# Fitting an antibody to FtsK

The starting design is an antibody Fv whose heavy-chain loops rest on a helix and neighbouring loops of the DNA translocase FtsK from Alcaligenaceae, while its light chain follows the target's tail. All structures and outcomes here are computed, not measured.

Target: MGDPDDEPYQLAVNVVLENKVASISAIQRHLAIGYNQAARHLERMERDGIVSAMEPNGHREILWANAPA

Starting design: VH: EVQLEESGPELVKPGASVKISCKASGYTSSIHIDNWLRQKPGQGLEWIGWVFTSVQGYNEKFKDKATLTADTSSSIVYMHLSSLTSDDNAVYFCTRGYFSPYQNYWGEGTLLTVSS VL: DILMTQTPLSLPVSLGDQASISCRSSQSVQSSSGINLLEWYLQKPGQSPTLLIYKASERVSGVPDRFSGSGSGTDFTLKISRVEAEDLGVYYCFQHRQLPPTFGAGTKLEVK

The two are predicted to dock like this:
Amino acid sequence: MGDPDDEPYQLAVNVVLENKVASISAIQRHLAIGYNQAARHLERMERDGIVSAMEPNGHREILWANAPA
Amino acid sequence: EVQLEESGPELVKPGASVKISCKASGYTSSIHIDNWLRQKPGQGLEWIGWVFTSVQGYNEKFKDKATLTADTSSSIVYMHLSSLTSDDNAVYFCTRGYFSPYQNYWGEGTLLTVSS
Amino acid sequence: DILMTQTPLSLPVSLGDQASISCRSSQSVQSSSGINLLEWYLQKPGQSPTLLIYKASERVSGVPDRFSGSGSGTDFTLKISRVEAEDLGVYYCFQHRQLPPTFGAGTKLEVK
Repeated sequence: MGDPDDEPYQLAVNVVLENKVASISAIQRHLAIGYNQAARHLERMERDGIVSAMEPNGHREILWANAPA
Repeated sequence: EVQLEESGPELVKPGASVKISCKASGYTSSIHIDNWLRQKPGQGLEWIGWVFTSVQGYNEKFKDKATLTADTSSSIVYMHLSSLTSDDNAVYFCTRGYFSPYQNYWGEGTLLTVSS
Repeated sequence: DILMTQTPLSLPVSLGDQASISCRSSQSVQSSSGINLLEWYLQKPGQSPTLLIYKASERVSGVPDRFSGSGSGTDFTLKISRVEAEDLGVYYCFQHRQLPPTFGAGTKLEVK
């Protein structure tokens, strides 16, 4: 079945997809986790193809189809 | 290897509802998005929506037609189709991606026939 | 919605020929980070579609190197250098840059 050790990562992905925001601060606020942990989640999302590499302004793009809200 | 087993063919009356299931077996990743698409006879593919745990996204065309849910404990996703007409005759596919379509598994399709 | 226009809609070939299929989108499918969110699928007769190419040019593991994708922005091409019988079927391009993600109408590759 699924890997239960991935639950923290799954929750971080939920935050990104539900709120349409790929930022460390959004993940920190929603999950009450530290900066480095949130950053590692986004780096994994980049490796997994969910978000783009970090742009010079610190922004990341969500790479699945983005709809206007 | 990952396999997606869809529920079998459906023959229903106009105005009815149907719930199509898609059960995943095998393990490829802890994180995946499940999609539903349809293919009308002799036509191309239309995307209906996606589901990831409790989060969904819909094609606006299907927003009032389809409802997507997931039961993560059983690895089953569902699509509920309501108020069926002959315009809904199609094969319905579930797919599973390793976030978006980079690794992509498809069910065999569920034939839906709405009798006249 | 982003309209995906494929040409030709029917492509008769002899086995061993090169085949070239065009896909043009009504809007750019390139992300702000420069990634082309464009895929190619093959649907063989009586089967579900299978993914061949993602990010416009990246082959899925196991796809033969006779398949190559190219292009950027709004204009994309799938080439098959030497068509084999197992390559016959309908090819679809697919964008997932904008919701709803959309497919082209398909190109049927068939033996003449």

Heavy- and light-chain residues are marked H: and L:, numbered sequentially along each chain; unprefixed residues are the target's. The current lead, initially this design, is the basis for each step.

## H:Phe99→Ile

Problem: After H:Phe99→Ile, how well should the antibody bind?

Solution: Probably about as well as before. In CDR-H3, isoleucine keeps the ring's contact with Ile50 and adds Asp48 and Gly49 as the pose shifts, so aromaticity seems optional.

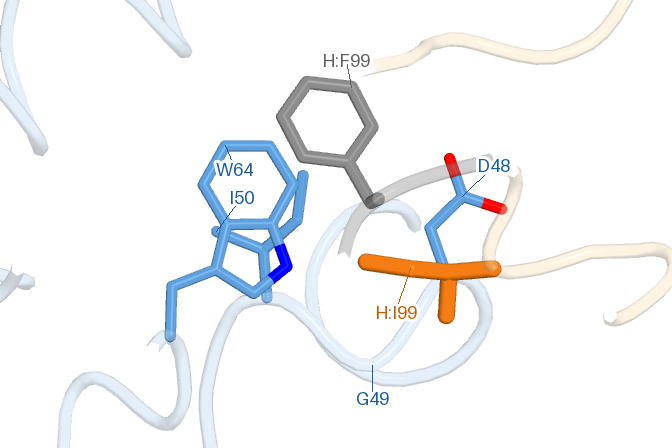
H:Phe99→Ile by Asp48, Ile50 and Trp64, old binder overlaid on the new pose, with old side chain gray, new orange and target blue. Only one of the repeated predictions is pictured each time, with dashes for its possible hydrogen bonds; the description keeps to bonds found in a majority of the models.

## H:Phe52→Tyr/H:Tyr102→Asn

Problem: Is this a predicted gain-of-binding variant?

Solution: No, it looks neutral. The pose moves, and CDR-H2's tyrosine still covers Val13, Asn14 and Leu17, though not Gln10. H:Asn102 gives up only a marginal contact with Asp48.

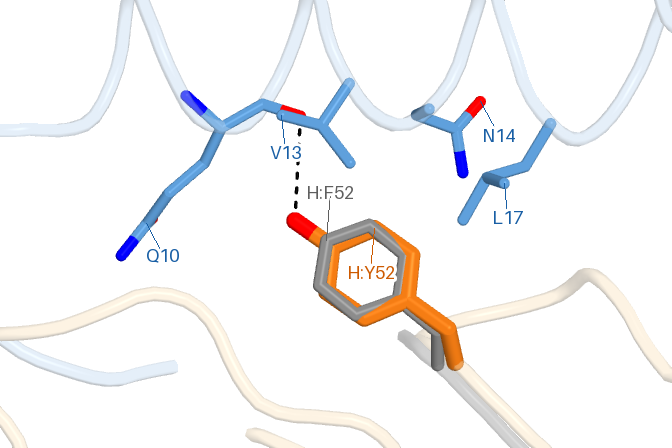
H:Phe52→Tyr by Gln10, Val13, Asn14 and Leu17.

## L:Leu99→Tyr

Problem: Does this substitution tend to improve or spoil predicted binding?

Solution: Seemingly neither. In a shifted pose, this CDR-L3 position trades Ala65 for Asn66 and Ala67.

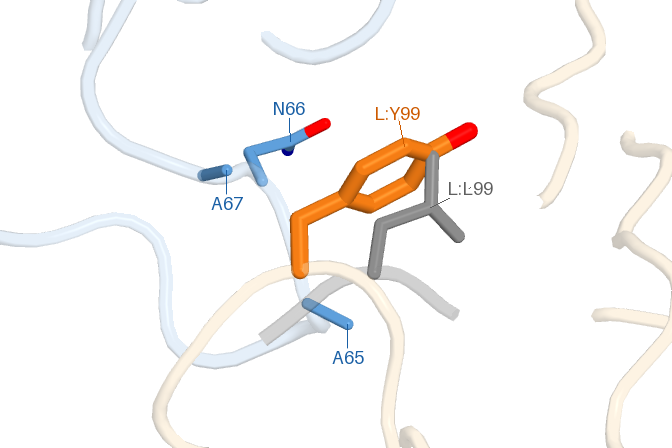
L:Leu99→Tyr by Ala65, Asn66 and Ala67.

## H:Asn35→Met/H:Val55→Lys

Problem: Would this variant lose grip?

Solution: No, its predicted grip holds. As the binder resettles, methionine meets Trp64 more fully, but lysine only grazes Glu18, where valine rested. The effects may cancel.

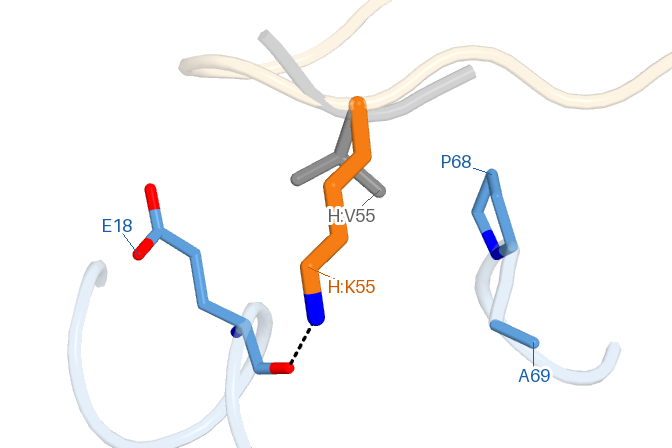
H:Val55→Lys by Glu18 and Pro68, old binder overlaid on the new pose.

## L:Ser33→Lys/L:Leu37→Trp

Problem: Is this a stronger or weaker candidate?

Solution: Weaker, by prediction. In CDR-L1, the serine makes a backbone hydrogen bond with Glu61 and the leucine brushes Leu63. Larger replacements might crowd this region, but no reliable pose emerges to show it.

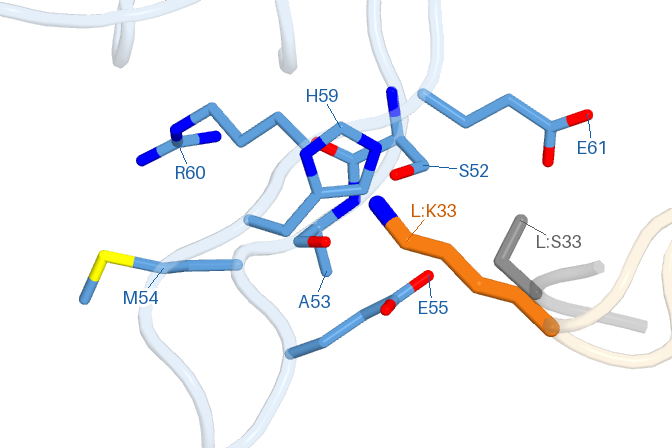
L:Ser33→Lys by Glu55 and Glu61, overlaid on the earlier pose.

## H:Ser30→Gly/H:Asn104→Glu

Problem: How well should this variant bind?

Solution: Probably much as before. Glycine lacks the hydroxyl with which CDR-H1's serine can bond to Asp6, and H:Asn104 has no lasting contact to lose. The new pose is too uncertain to interpret.

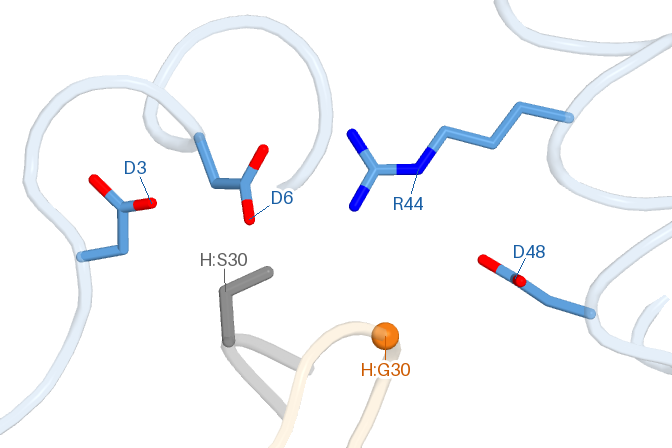
H:Ser30→Gly by Asp3 and Asp6, overlaid on the earlier pose.

## H:Tyr98→Val/L:Gln98→Tyr

Problem: Is this a gain-of-binding variant?

Solution: Yes, a predicted gain, and it becomes the current lead. Neither residue at H:98 holds the target, while L:98 goes from grazing Ala65 to grazing Pro68. The pose shifts, but these contacts explain little and single out neither substitution.

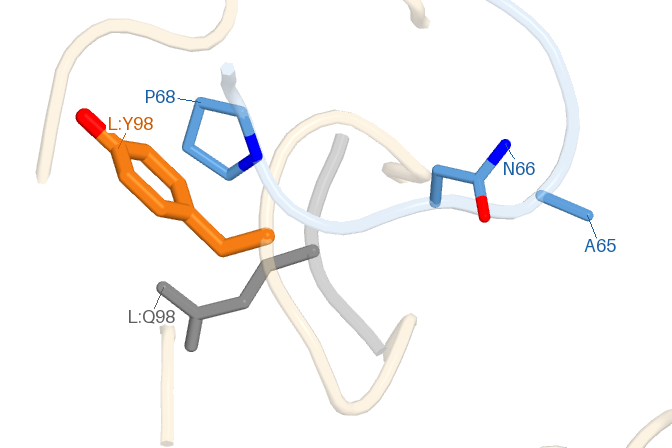
L:Gln98→Tyr by Ala65, Asn66 and Pro68.

## H:Phe99→Ile/H:Ser100→Glu

Problem: Do these substitutions improve or spoil binding?

Solution: They are predicted to spoil it badly. The current lead's phenylalanine lies against Asp48, Ile50 and Trp64, with the serine near Asp48. Since isoleucine was tolerated earlier, repulsion between glutamate and Asp48 is plausible, though no dependable pose confirms it.

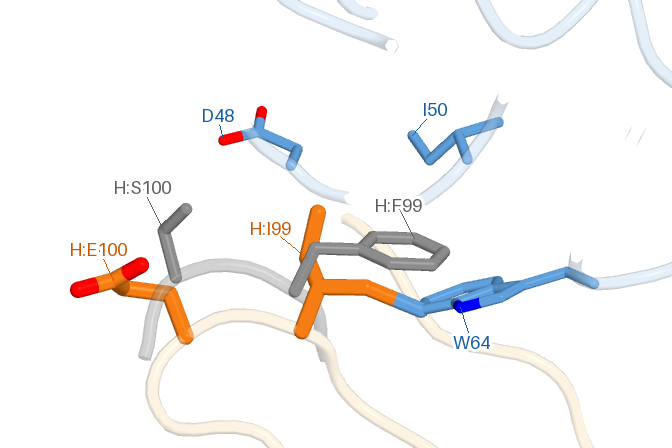
H:Phe99→Ile/H:Ser100→Glu by Asp48, Ile50 and Trp64.

## L:Leu37→Pro

Problem: Would this variant lose grip?

Solution: Yes, its modelled grip loosens. Leucine sits against Leu63, which proline scarcely reaches. Hydrogen bonds from L:Ser31, L:Ser32 and L:Ser33 to Glu61 also disappear, suggesting that proline distorts CDR-L1.

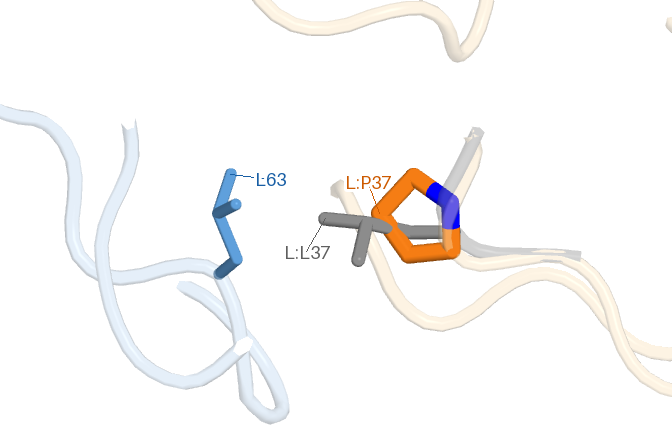
L:Leu37→Pro by Leu63, old binder overlaid on the new pose.

## H:Ile33→Leu/H:Gly97→Leu

Problem: Is this a stronger or weaker candidate?

Solution: Stronger, by prediction, and it becomes the current lead. H:Leu33 keeps contact with Trp64, and H:Leu97 presses on the ring that glycine only skirted. Together they may bury it better. L:His96 also reaches Trp64, and CDR-L3 gains backbone hydrogen bonds to Ala65 and Asn66, although L:Ser31 and L:Ser33 release Glu61.

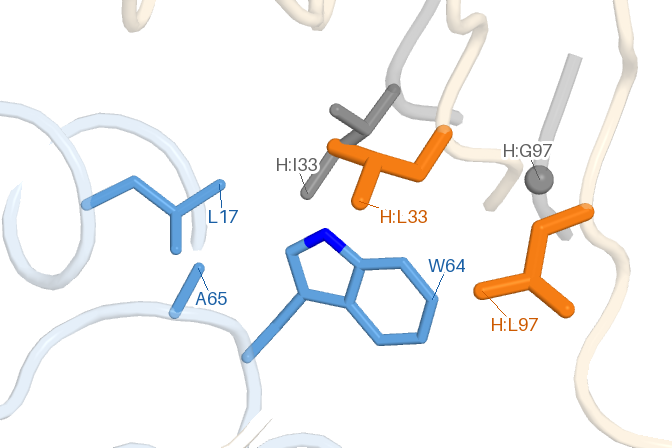
H:Ile33→Leu/H:Gly97→Leu by Leu17, Trp64 and Ala65.

## L:Ile35→Val/L:Leu37→Asp

Problem: How well should this variant bind?

Solution: Probably far less well. Both positions withdraw from Leu63, and L:Arg97 loses its backbone bond to Ala67. A carboxylate likely suits this greasy spot poorly, though the shorter valine may contribute.

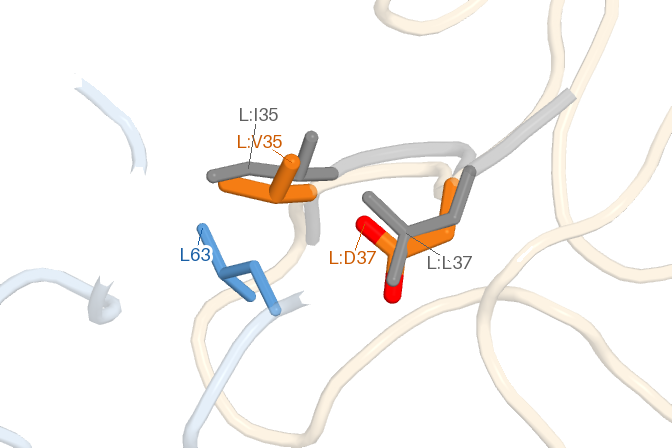
L:Ile35→Val/L:Leu37→Asp by Leu63.

## H:Phe52→Met

Problem: Is this a gain-of-binding variant?

Solution: No, it is predicted to lose binding. Methionine keeps Val13 and Leu17 but drops Asn14. With tyrosine tolerated earlier, a flat ring seems to cover this helix better than a flexible chain.

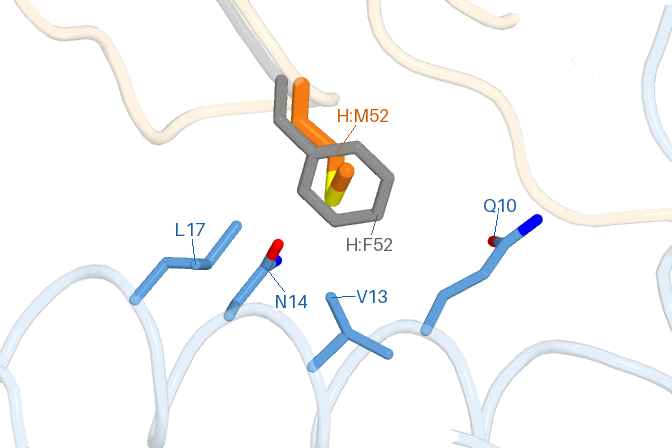
H:Phe52→Met by Val13, Asn14 and Leu17.

## H:Leu97→Lys/L:Tyr98→Gln

Problem: Do these substitutions improve or spoil binding?

Solution: Predicted binding suffers greatly. Lysine abandons Trp64. Glutamine just brushes Pro68, whereas tyrosine now spans Ala67, Pro68 and Ala69. Other contacts with Ile50 and Leu63 vanish too. Both substitutions remove hydrophobic surface, so either could be responsible.

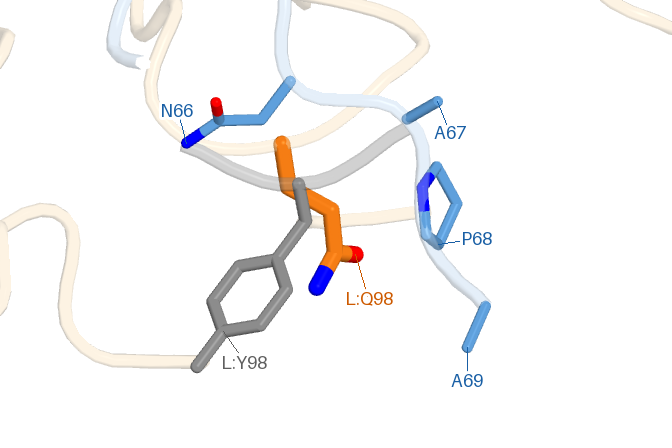
L:Tyr98→Gln by Ala67, Pro68 and Ala69.

## H:Ile31→Val

Problem: Would this variant lose grip?

Solution: No, its predicted grip tightens, making it the current lead. Valine keeps Tyr9 and Gln10 and adds Val13, while H:Ser30 reaches Gln10. The smaller side chain may let CDR-H1 settle closer to the helix.

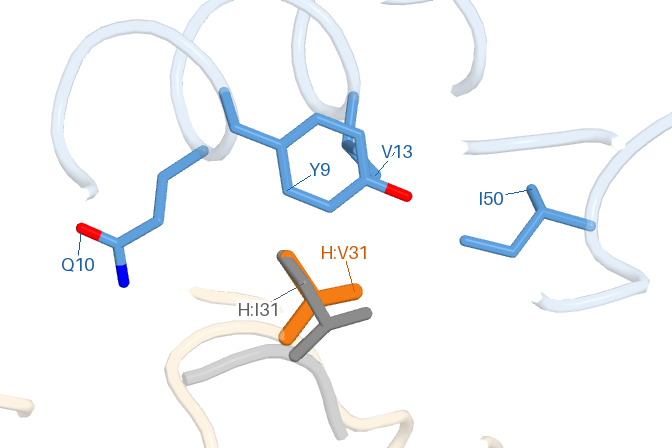
H:Ile31→Val by Tyr9, Gln10 and Val13.

## H:Phe99→Trp

Problem: Is this a stronger or weaker candidate?

Solution: Neither, by prediction. Tryptophan retains Asp48 and Ile50 and adds Gly49, but the extra bulk brings no evident benefit.

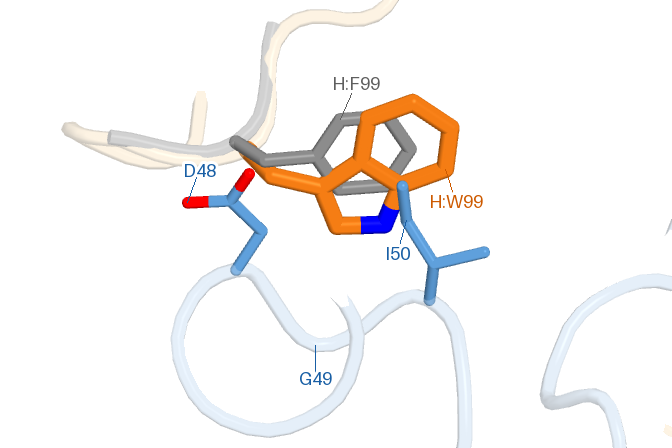
H:Phe99→Trp by Asp48, Gly49 and Ile50.

## H:Asn104→Gln/L:Tyr98→Gln

Problem: How well should this variant bind?

Solution: Probably less well. H:104 stays off the target. L:Gln98 gives up Ala67 through Ala69 and merely grazes Asn66, while L:Arg97 loses its backbone bonds to the tail. This implicates L:98 without isolating it.

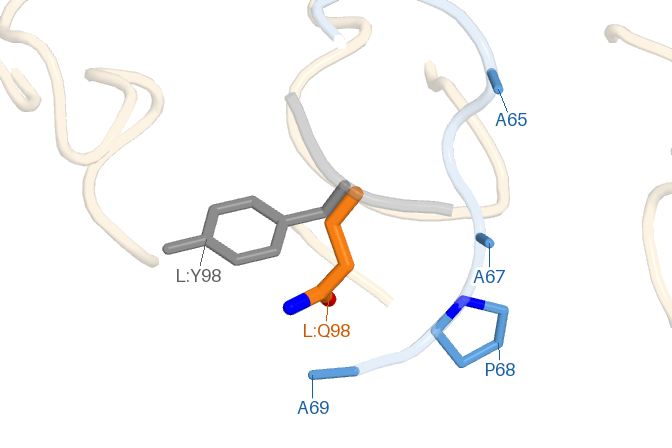
L:Tyr98→Gln by Ala67, Pro68 and Ala69.

## L:Tyr98→Val

Problem: Is this a gain-of-binding variant?

Solution: No, predicted binding is about unchanged. Valine loses Ala67 and Ala69 but holds Pro68, suggesting that nonpolar contact there matters more than a ring.

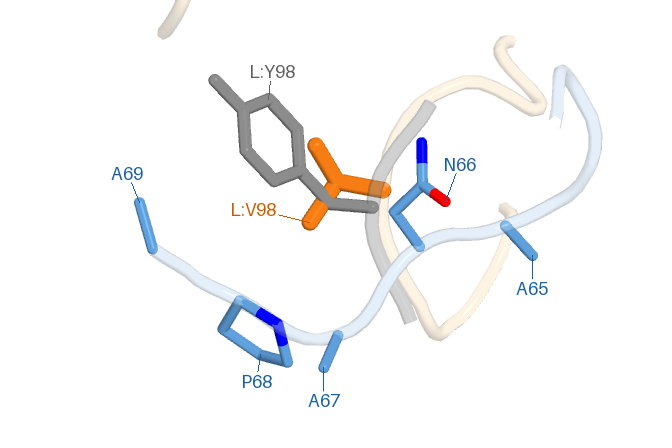
L:Tyr98→Val by Ala67, Pro68 and Ala69.

## The resulting design

The best design carries H:Ile31→Val/H:Ile33→Leu/H:Gly97→Leu/H:Tyr98→Val/L:Gln98→Tyr. It is predicted to bind far better than the start, with moderate confidence in the interface.

Sequence: VH: EVQLEESGPELVKPGASVKISCKASGYTSSVHLDNWLRQKPGQGLEWIGWVFTSVQGYNEKFKDKATLTADTSSSIVYMHLSSLTSDDNAVYFCTRLVFSPYQNYWGEGTLLTVSS VL: DILMTQTPLSLPVSLGDQASISCRSSQSVQSSSGINLLEWYLQKPGQSPTLLIYKASERVSGVPDRFSGSGSGTDFTLKISRVEAEDLGVYYCFQHRYLPPTFGAGTKLEVK

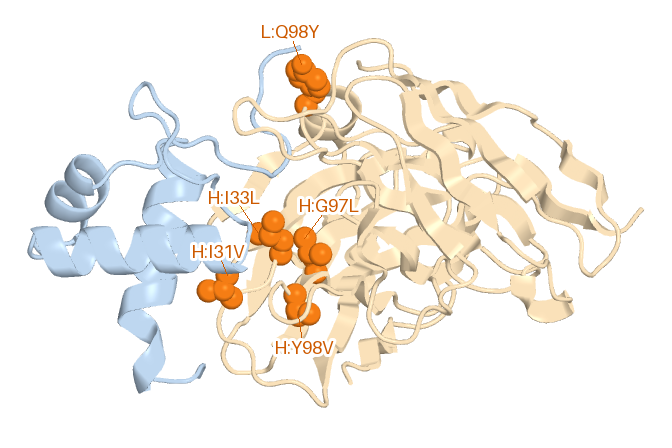
The final complex, target pale blue and binder pale orange, with changed side chains as orange spheres.

## What this target wants

The predictions favor nonpolar cover on both helix and tail. On the helix, that means compact valine at H:31 against Tyr9, Gln10 and Val13, and an aromatic ring at H:52 over Val13, Asn14 and Leu17. On the tail, it means leucines at H:33 and H:97 around Trp64, leucine at L:37 against Leu63, and tyrosine or valine at L:98 on Pro68. Beside Ile50, H:99 accepts several hydrophobic shapes.

Polar contacts complete the modelled interface: H:Ser30 with Asp6, H:Ser100 with Asp48, L:Ser32 and L:Arg97 with Glu61, and CDR-L3's backbone with the tail.

The predictions disfavor proline at L:37 and methionine at H:52. Less certainly, since these come paired with other substitutions, they argue against aspartate or tryptophan at L:37, lysine at H:97, glutamate at H:100 and glutamine at L:98.